User: Which surface of the DUF2835 family protein from Succinimonas does this antibody Fv cover?

Target: MANNILTFSVSLSAEEVLAMYRGDIRRVMVITDNGLRVDINAQHFMNFTTRQGIHGRFRIVLDSNNKLVRMEKIG

Starting Fv: VH: QVQLQQPGAELVQPGTSVRLSCKASGYTITNYFLHWVKQRPGQGLEWIGEILPLFDYINYNEKFKTKATLTVDKSSSTAYMQLSSLTSEDSAVYYCTRRDFAYFGLDYWGQGTLVTVSA VL: DIQMTQSPASLSASVGETVTITCRASGNVGYYLAWYQQKQGKSPQLLVYNNEDLADGVPSRFSGSESGTQYSLKINSLQPEDFGSYYCQHHVGGRLTFGSGTKLELK

Expert: It covers a helix carrying target A14, V17, L18, Y21 and R22, the following loop with G23 and R26, and a nearby stretch from M46 to R51. VH CDR-H2 lies across the helix and reaches R51, all three VH loops meet Y21, and VL CDR-L1 rests against R26. Numbering is sequential along each chain, and antibody residues are marked VH or VL. All structures and binding effects here are inferred by computation, not observed.

User: What comes of Y to F at position 57 and F to L at position 101 in VH, with G to P at position 94 in VL?

Expert: The modelled interface deteriorates, so the starting design remains the running best. In that design, VH Y57 hydrogen-bonds to target R22, VH F101 lies against target Y21, M46 and N47, and VL G94 grazes R22. The candidate cannot be placed reliably. Losing a hydroxyl, shrinking an aromatic side chain or stiffening a loop with proline could each contribute.

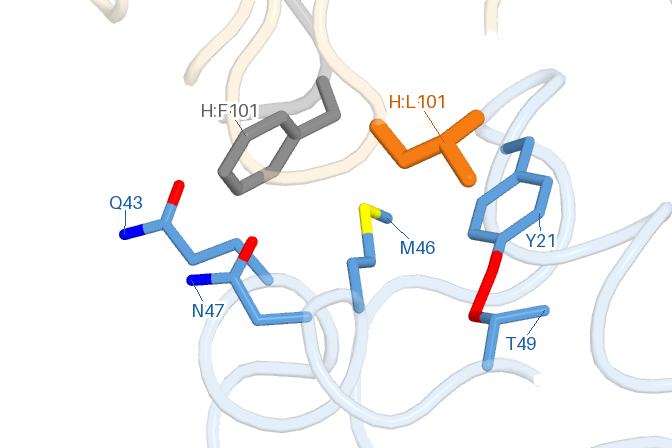
F to L at VH position 101, with the old side chain gray, the new one orange and target Y21, M46 and N47 blue. The close-ups each come from a single predicted structure, whose polar contacts are dashed; only those that persist from model to model count as bonds in the text.

User: And L to R at position 52 in VH, with Y to L at position 31 and G to K at position 94 in VL?

Expert: This candidate is far inferior by the score and is dropped. Beforehand, VH L52 meets target Y21, VL Y31 meets target R26, and VL G94 sits near target R22. No dependable pose emerges afterward, though new positive charges plausibly suit this arginine-rich surface poorly.

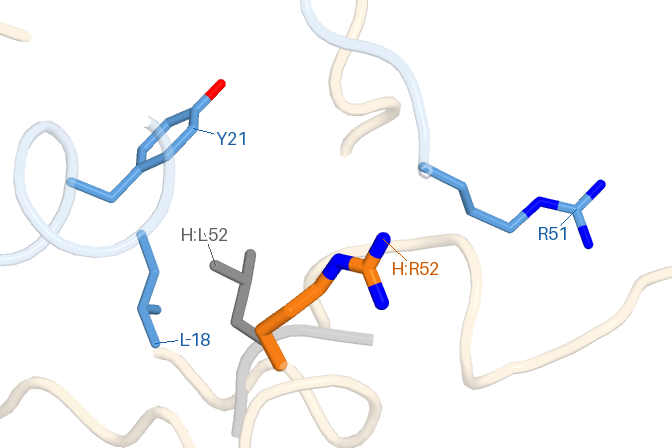
L to R at VH position 52, with target L18, Y21 and R51.

User: What about F to R at position 104 in VH and V to F at position 92 in VL?

Expert: The modelled interface improves, and both edits enter the running best. VH F104 lies against target G23, whereas the arginine only brushes target Q43. VL position 92 has no lasting target contact before or after. These contacts do not explain the gain, and neither edit can be credited alone.

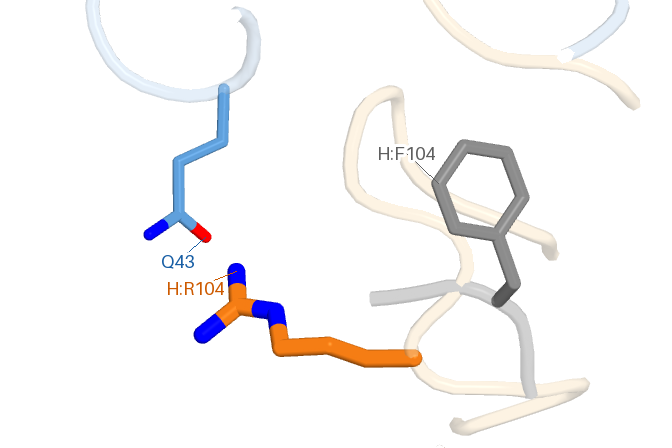
F to R at VH position 104 near target Q43, with the old binder laid onto the new pose.

User: How does F to W at position 101 in VH fare?

Expert: It is about level by the score, so the phenylalanine stays. Both rings contact target Y21, Q43 and M46. Tryptophan gives up target M20 and A42, while VH Y103 picks up M20 and a hydrogen bond to the backbone of target I25. The gains and losses may cancel.

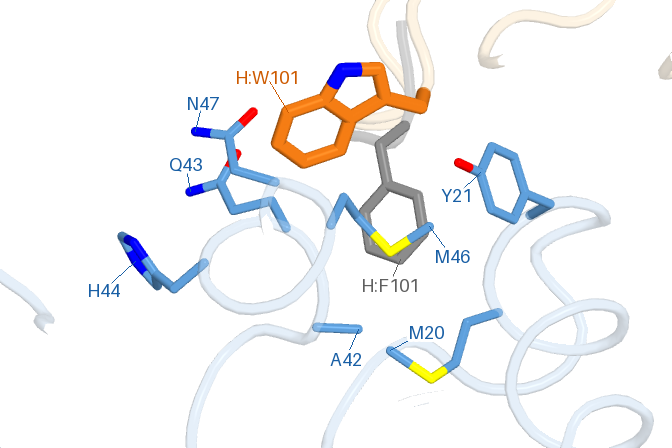
F to W at VH position 101, with target M20, Y21, A42, Q43 and M46.

User: And Y to D at position 31 in VL?

Expert: The calculation is essentially indifferent, and the running best keeps tyrosine. Aspartate replaces ring packing against target R26 with a salt bridge, and VL Y32 gains a hydrogen bond to the backbone of target G23. Ring and charge appear to be comparable ways of engaging this arginine.

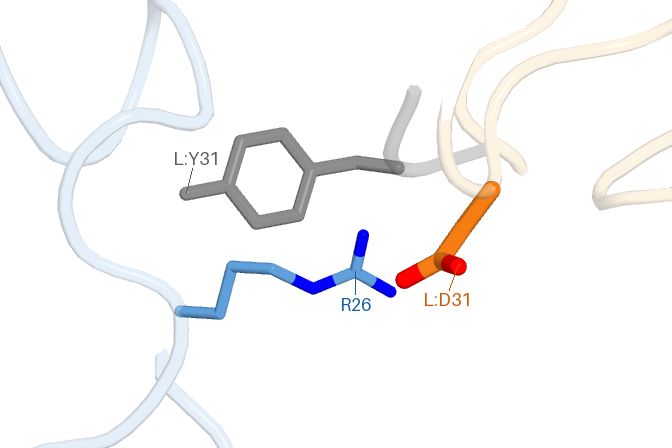
Y to D at VL position 31, beside target R26.

User: What does L to V at position 54 in VH do?

Expert: It is predicted to stabilize the complex and is carried forward. Leucine touches target Y21 and T49 and makes a backbone hydrogen bond to target R51, whereas valine sits against T49 and T50. Elsewhere, VH A102 meets target Y21, and VH Y103 gains packing with target R26 and a hydrogen bond to target N41, although VH Y57 loses its packing against target R22. The shorter, branched side chain may let the antibody settle differently, with effects reaching CDR-H3.

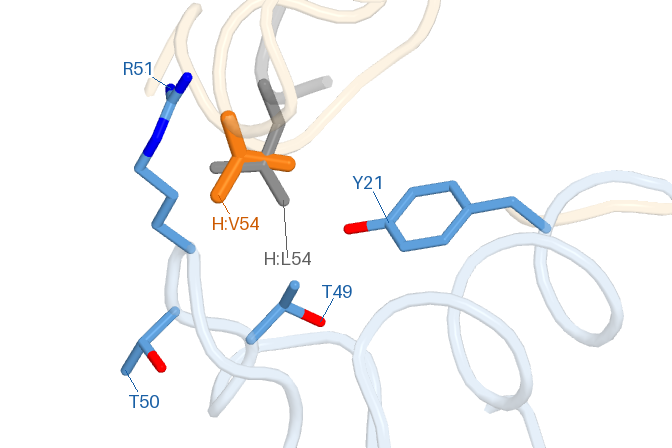
L to V at VH position 54, with target Y21, T49, T50 and R51.

User: What about Y to F at position 32 in VL?

Expert: The calculation disfavors it, so tyrosine stays. VL Y32 hydrogen-bonds to the backbone of target G23 and rests against G23 and R26, while phenylalanine merely skims G23. The contact of VH A102 with target Y21 and the bond from VH Y103 to target N41 also disappear. Since only a hydroxyl is removed, that group probably holds the ring in place.

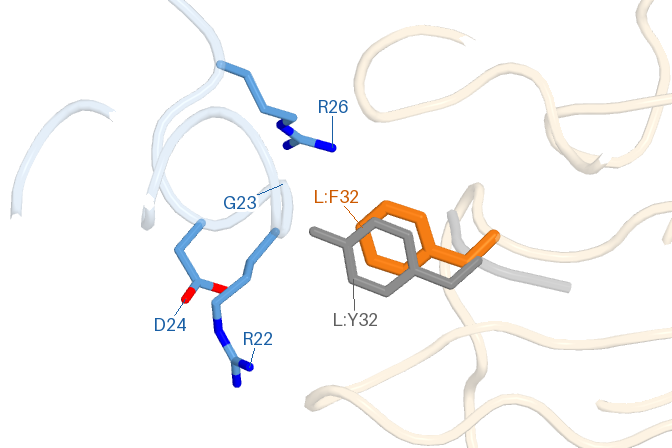
Y to F at VL position 32, with target R22, G23, D24 and R26.

User: Suppose VH takes V to A at position 54, D to K at position 56 and R to L at position 99?

Expert: The modelled interface deteriorates sharply, and the running best stands. In a different pose, VH position 54 lets go of target T49 and T50, and VH position 56 loses its salt bridge to target R51. VH L99 leans on target Y21 where arginine hydrogen-bonds to its backbone. Reversing the charge facing R51 is a likely cost, but it is not isolated.

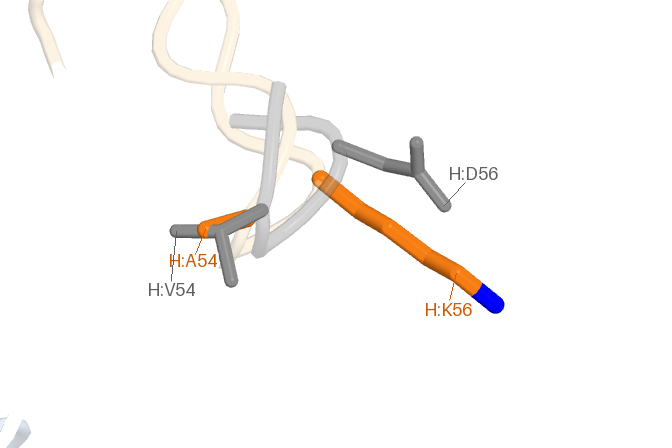
V to A at VH position 54 and D to K at VH position 56, with the old binder laid onto the new pose.

User: And N to Q at position 31, F to L at position 55 and R to Y at position 99, all in VH?

Expert: This candidate is superior by the score and becomes the running best. VH Q31 hydrogen-bonds to target Y21 through its side chain, where asparagine uses its backbone. VH L55 keeps phenylalanine's contacts with target A14, V17, L18, T49 and R51, but not Y21. At VH position 99, the hydrogen bond moves from the backbone of target Y21 to that of R22, and the new ring lies against R22.

VH F33 also gains target L18 and R22, and VH E50 forms a salt bridge with R22, while some packing against target T50, Y21 and R26 is lost. Enclosing R22 may explain the gain, which belongs to the edits jointly.

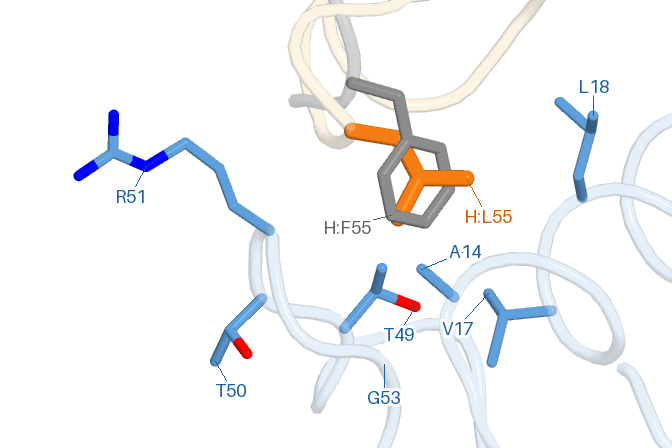
F to L at VH position 55, with target A14, V17, L18, T49 and R51.

User: What follows from L to A at position 55 and Y to W at position 57 in VH, plus G to V at position 94 in VL?

Expert: These edits are predicted to destabilize the complex and are not kept. VH A55 loses target A14 and V17 and scarcely reaches the rest of leucine's patch. VH W57 retains target L18 but lacks tyrosine's hydrogen bond to target R22, which VL position 94 only grazes either way. An underfilled patch and the missing bond are both plausible causes.

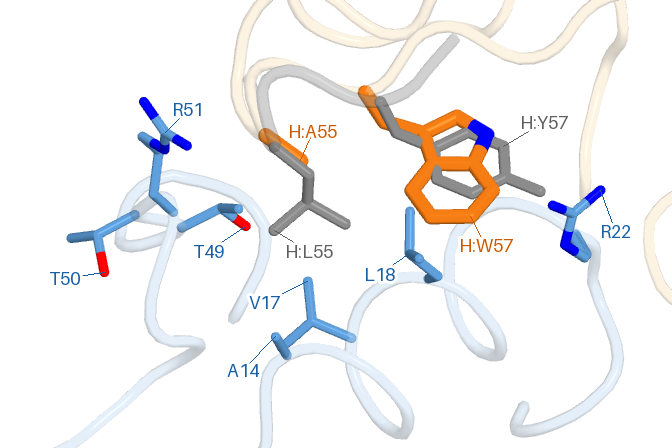
L to A at VH position 55 and Y to W at VH position 57, with target A14, V17, L18, R22 and R51.

User: How about Q to Y at position 31, F to E at position 33 and Y to D at position 99 in VH?

Expert: The calculation strongly disfavors this candidate, leaving the running best unchanged. VH Y31 bonds to target Y21 through its backbone instead of its side chain, and touches target N47. VH E33 keeps Y21 but loses target L18 and R22, and VH D99 gives up R22 with no steady replacement. Hydrogen bonds from VH Y57 to target R22 and from the CDR-H3 backbone to target R26 vanish too. Acids might seem natural partners for R22, yet here they apparently cannot replace the rings around it.

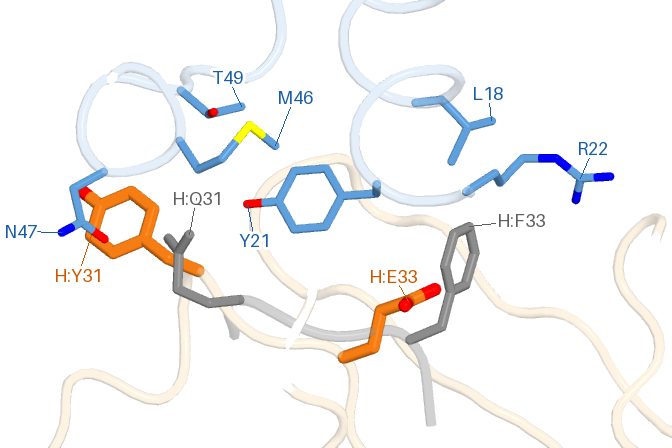
Q to Y at VH position 31 and F to E at VH position 33, with target L18, Y21, R22 and N47.

User: And L to F at position 55 with R to K at position 104 in VH?

Expert: By the score the pair is far inferior, and it is set aside. VH F55 keeps leucine's contacts and adds target T50. In the running best, VH R104 hydrogen-bonds to the backbone of target G23 and lies against target R26 despite their like charges. Lysine touches G23 and forms a salt bridge with target D24, but loses that hydrogen bond and the R26 packing while remaining near its charge. Arginine's flat guanidinium group may matter, though the bulkier VH F55 could also contribute.

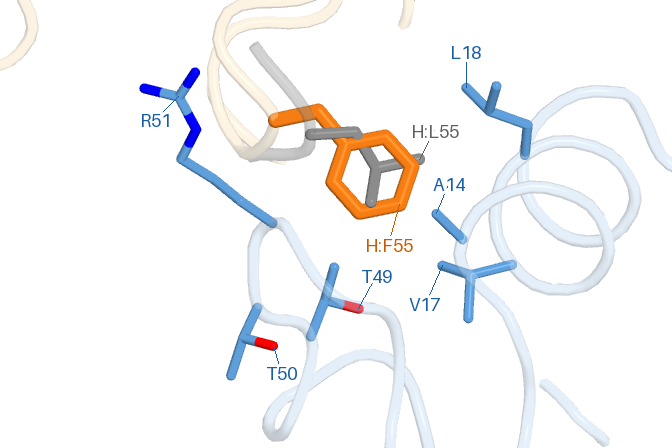
L to F at VH position 55, with target A14, V17, L18, T49, T50 and R51.

User: What of L to I at position 55 in VH and Y to W at position 32 in VL?

Expert: The modelled interface deteriorates, so neither edit is kept. VH I55 holds target L18 and R51 but loses A14, V17 and T49. VL Y32 hydrogen-bonds to target D24 in the running best, whereas tryptophan hardly reaches it. Both replacements look conservative, but branching and hydroxyl placement probably matter here.

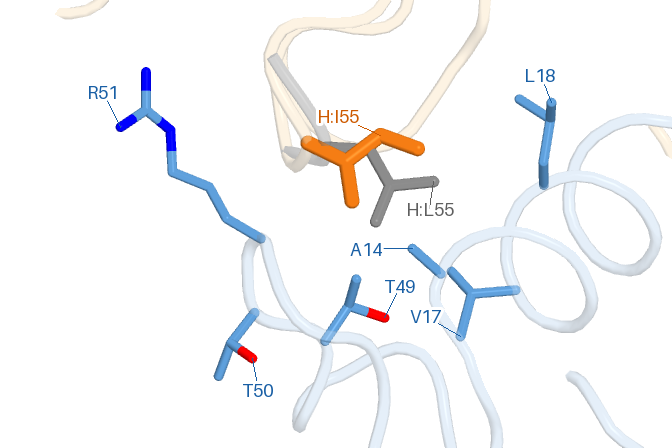
L to I at VH position 55, with target A14, V17, L18, T49 and R51.

User: What happens with L to Y at position 52 and Y to I at position 57 in VH?

Expert: They are predicted to destabilize the complex greatly and are discarded. VH position 52 leaves target Y21 for glancing contact with target M46 and T49, and VH I57 keeps target L18 without the hydrogen bond to R22. The pose shifts: VH Q31 trades target Y21 for the backbone of N47 and T49, VH H35 bonds to Y21, and VH F33 loses target L18 and R22. The tyrosine may be too large for leucine's place.

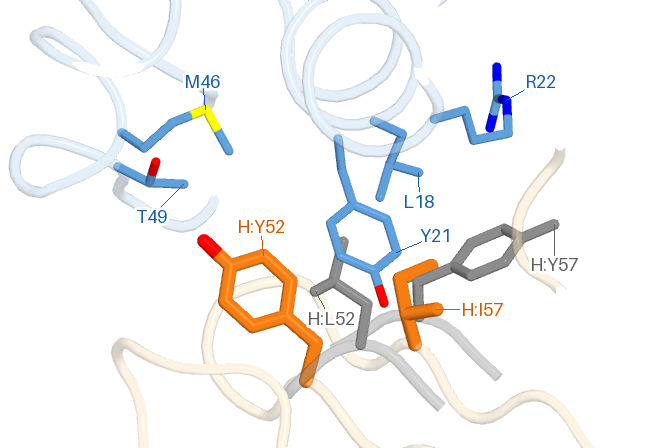
L to Y at VH position 52 and Y to I at VH position 57, with target L18, Y21, R22, M46 and T49.

User: And E to K at position 50 with L to K at position 52 in VH?

Expert: This pair is heavily disfavored by the calculation, and the running best holds. It removes the VH E50 salt bridge to target R22 and the VH L52 side chain that meets target Y21. The new pose is too uncertain to read, but repulsion between the lysines and R22 is a reasonable inference.

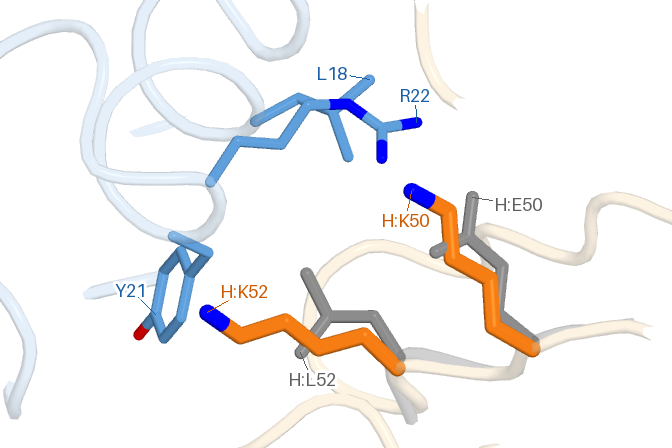
E to K at VH position 50 and L to K at VH position 52 near target L18, Y21 and R22, with the candidate laid onto the earlier design's pose.

User: What does Y to H at position 99 in VH do?

Expert: It is inferior by the score, so tyrosine stays. Histidine makes no lasting target contact, losing both the packing against target R22 and the bond to its backbone. VH F33 also loses R22, VH V54 trades target Y21 for T50, and VH Q31 rearranges its hydrogen bonds. The smaller ring probably lacks the reach.

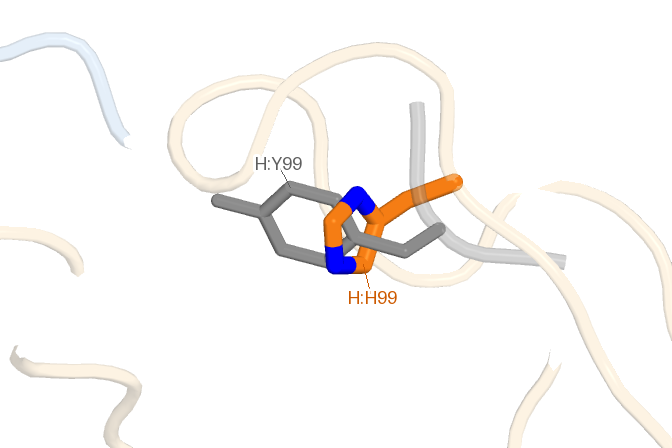
Y to H at VH position 99, with the old binder laid onto the new pose.

User: Which design is best overall?

Expert: It is the running best carrying VH Q31, V54, L55, Y99 and R104 with VL F92. It is far superior to the start by the score, and its interface is predicted with confidence.

Its sequence: VH: QVQLQQPGAELVQPGTSVRLSCKASGYTITQYFLHWVKQRPGQGLEWIGEILPVLDYINYNEKFKTKATLTVDKSSSTAYMQLSSLTSEDSAVYYCTRYDFAYRGLDYWGQGTLVTVSA VL: DIQMTQSPASLSASVGETVTITCRASGNVGYYLAWYQQKQGKSPQLLVYNNEDLADGVPSRFSGSESGTQYSLKINSLQPEDFGSYYCQHHFGGRLTFGSGTKLELK

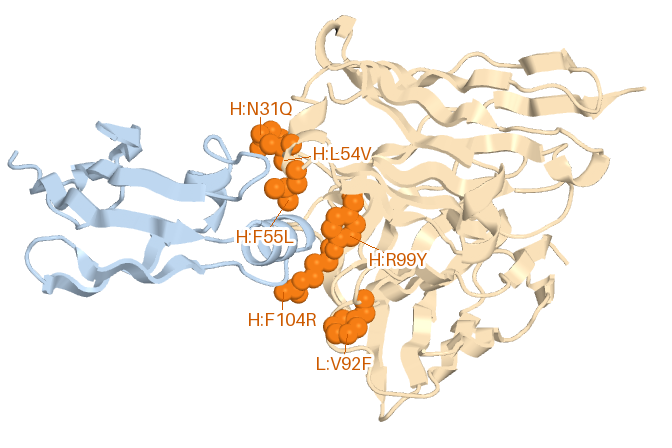
The whole final complex, with the target pale blue, the binder pale orange and side chains that differ from the start as orange spheres.

User: What does this target want from a binder?

Expert: The predictions favor surrounding target Y21 and R22. Y21 takes nonpolar packing from VH F33, L52, V54 and F101, plus a hydrogen bond from VH Q31. R22 takes an acid at VH position 50, a ring at 33 and hydrogen-bonding tyrosines at 57 and 99. Nearby, VH L55 fits against target A14, V17 and L18, and VH D56 pairs with target R51. The target loop from G23 to R26 takes hydrogen bonds from VL Y32, VH R104 and the CDR-H3 backbone.

Single edits support VH V54, VH Y99 and VL Y32, and suggest tolerance for VH W101 and VL D31. The other preferences are less certain because they rest on combined edits. With that caution, the predictions favor avoiding positive charge at VH positions 50, 52 and 56, a bulky ring at 52, acids at 33 and 99, departures from leucine at 55, and loss of the tyrosine hydroxyls that bond to the target.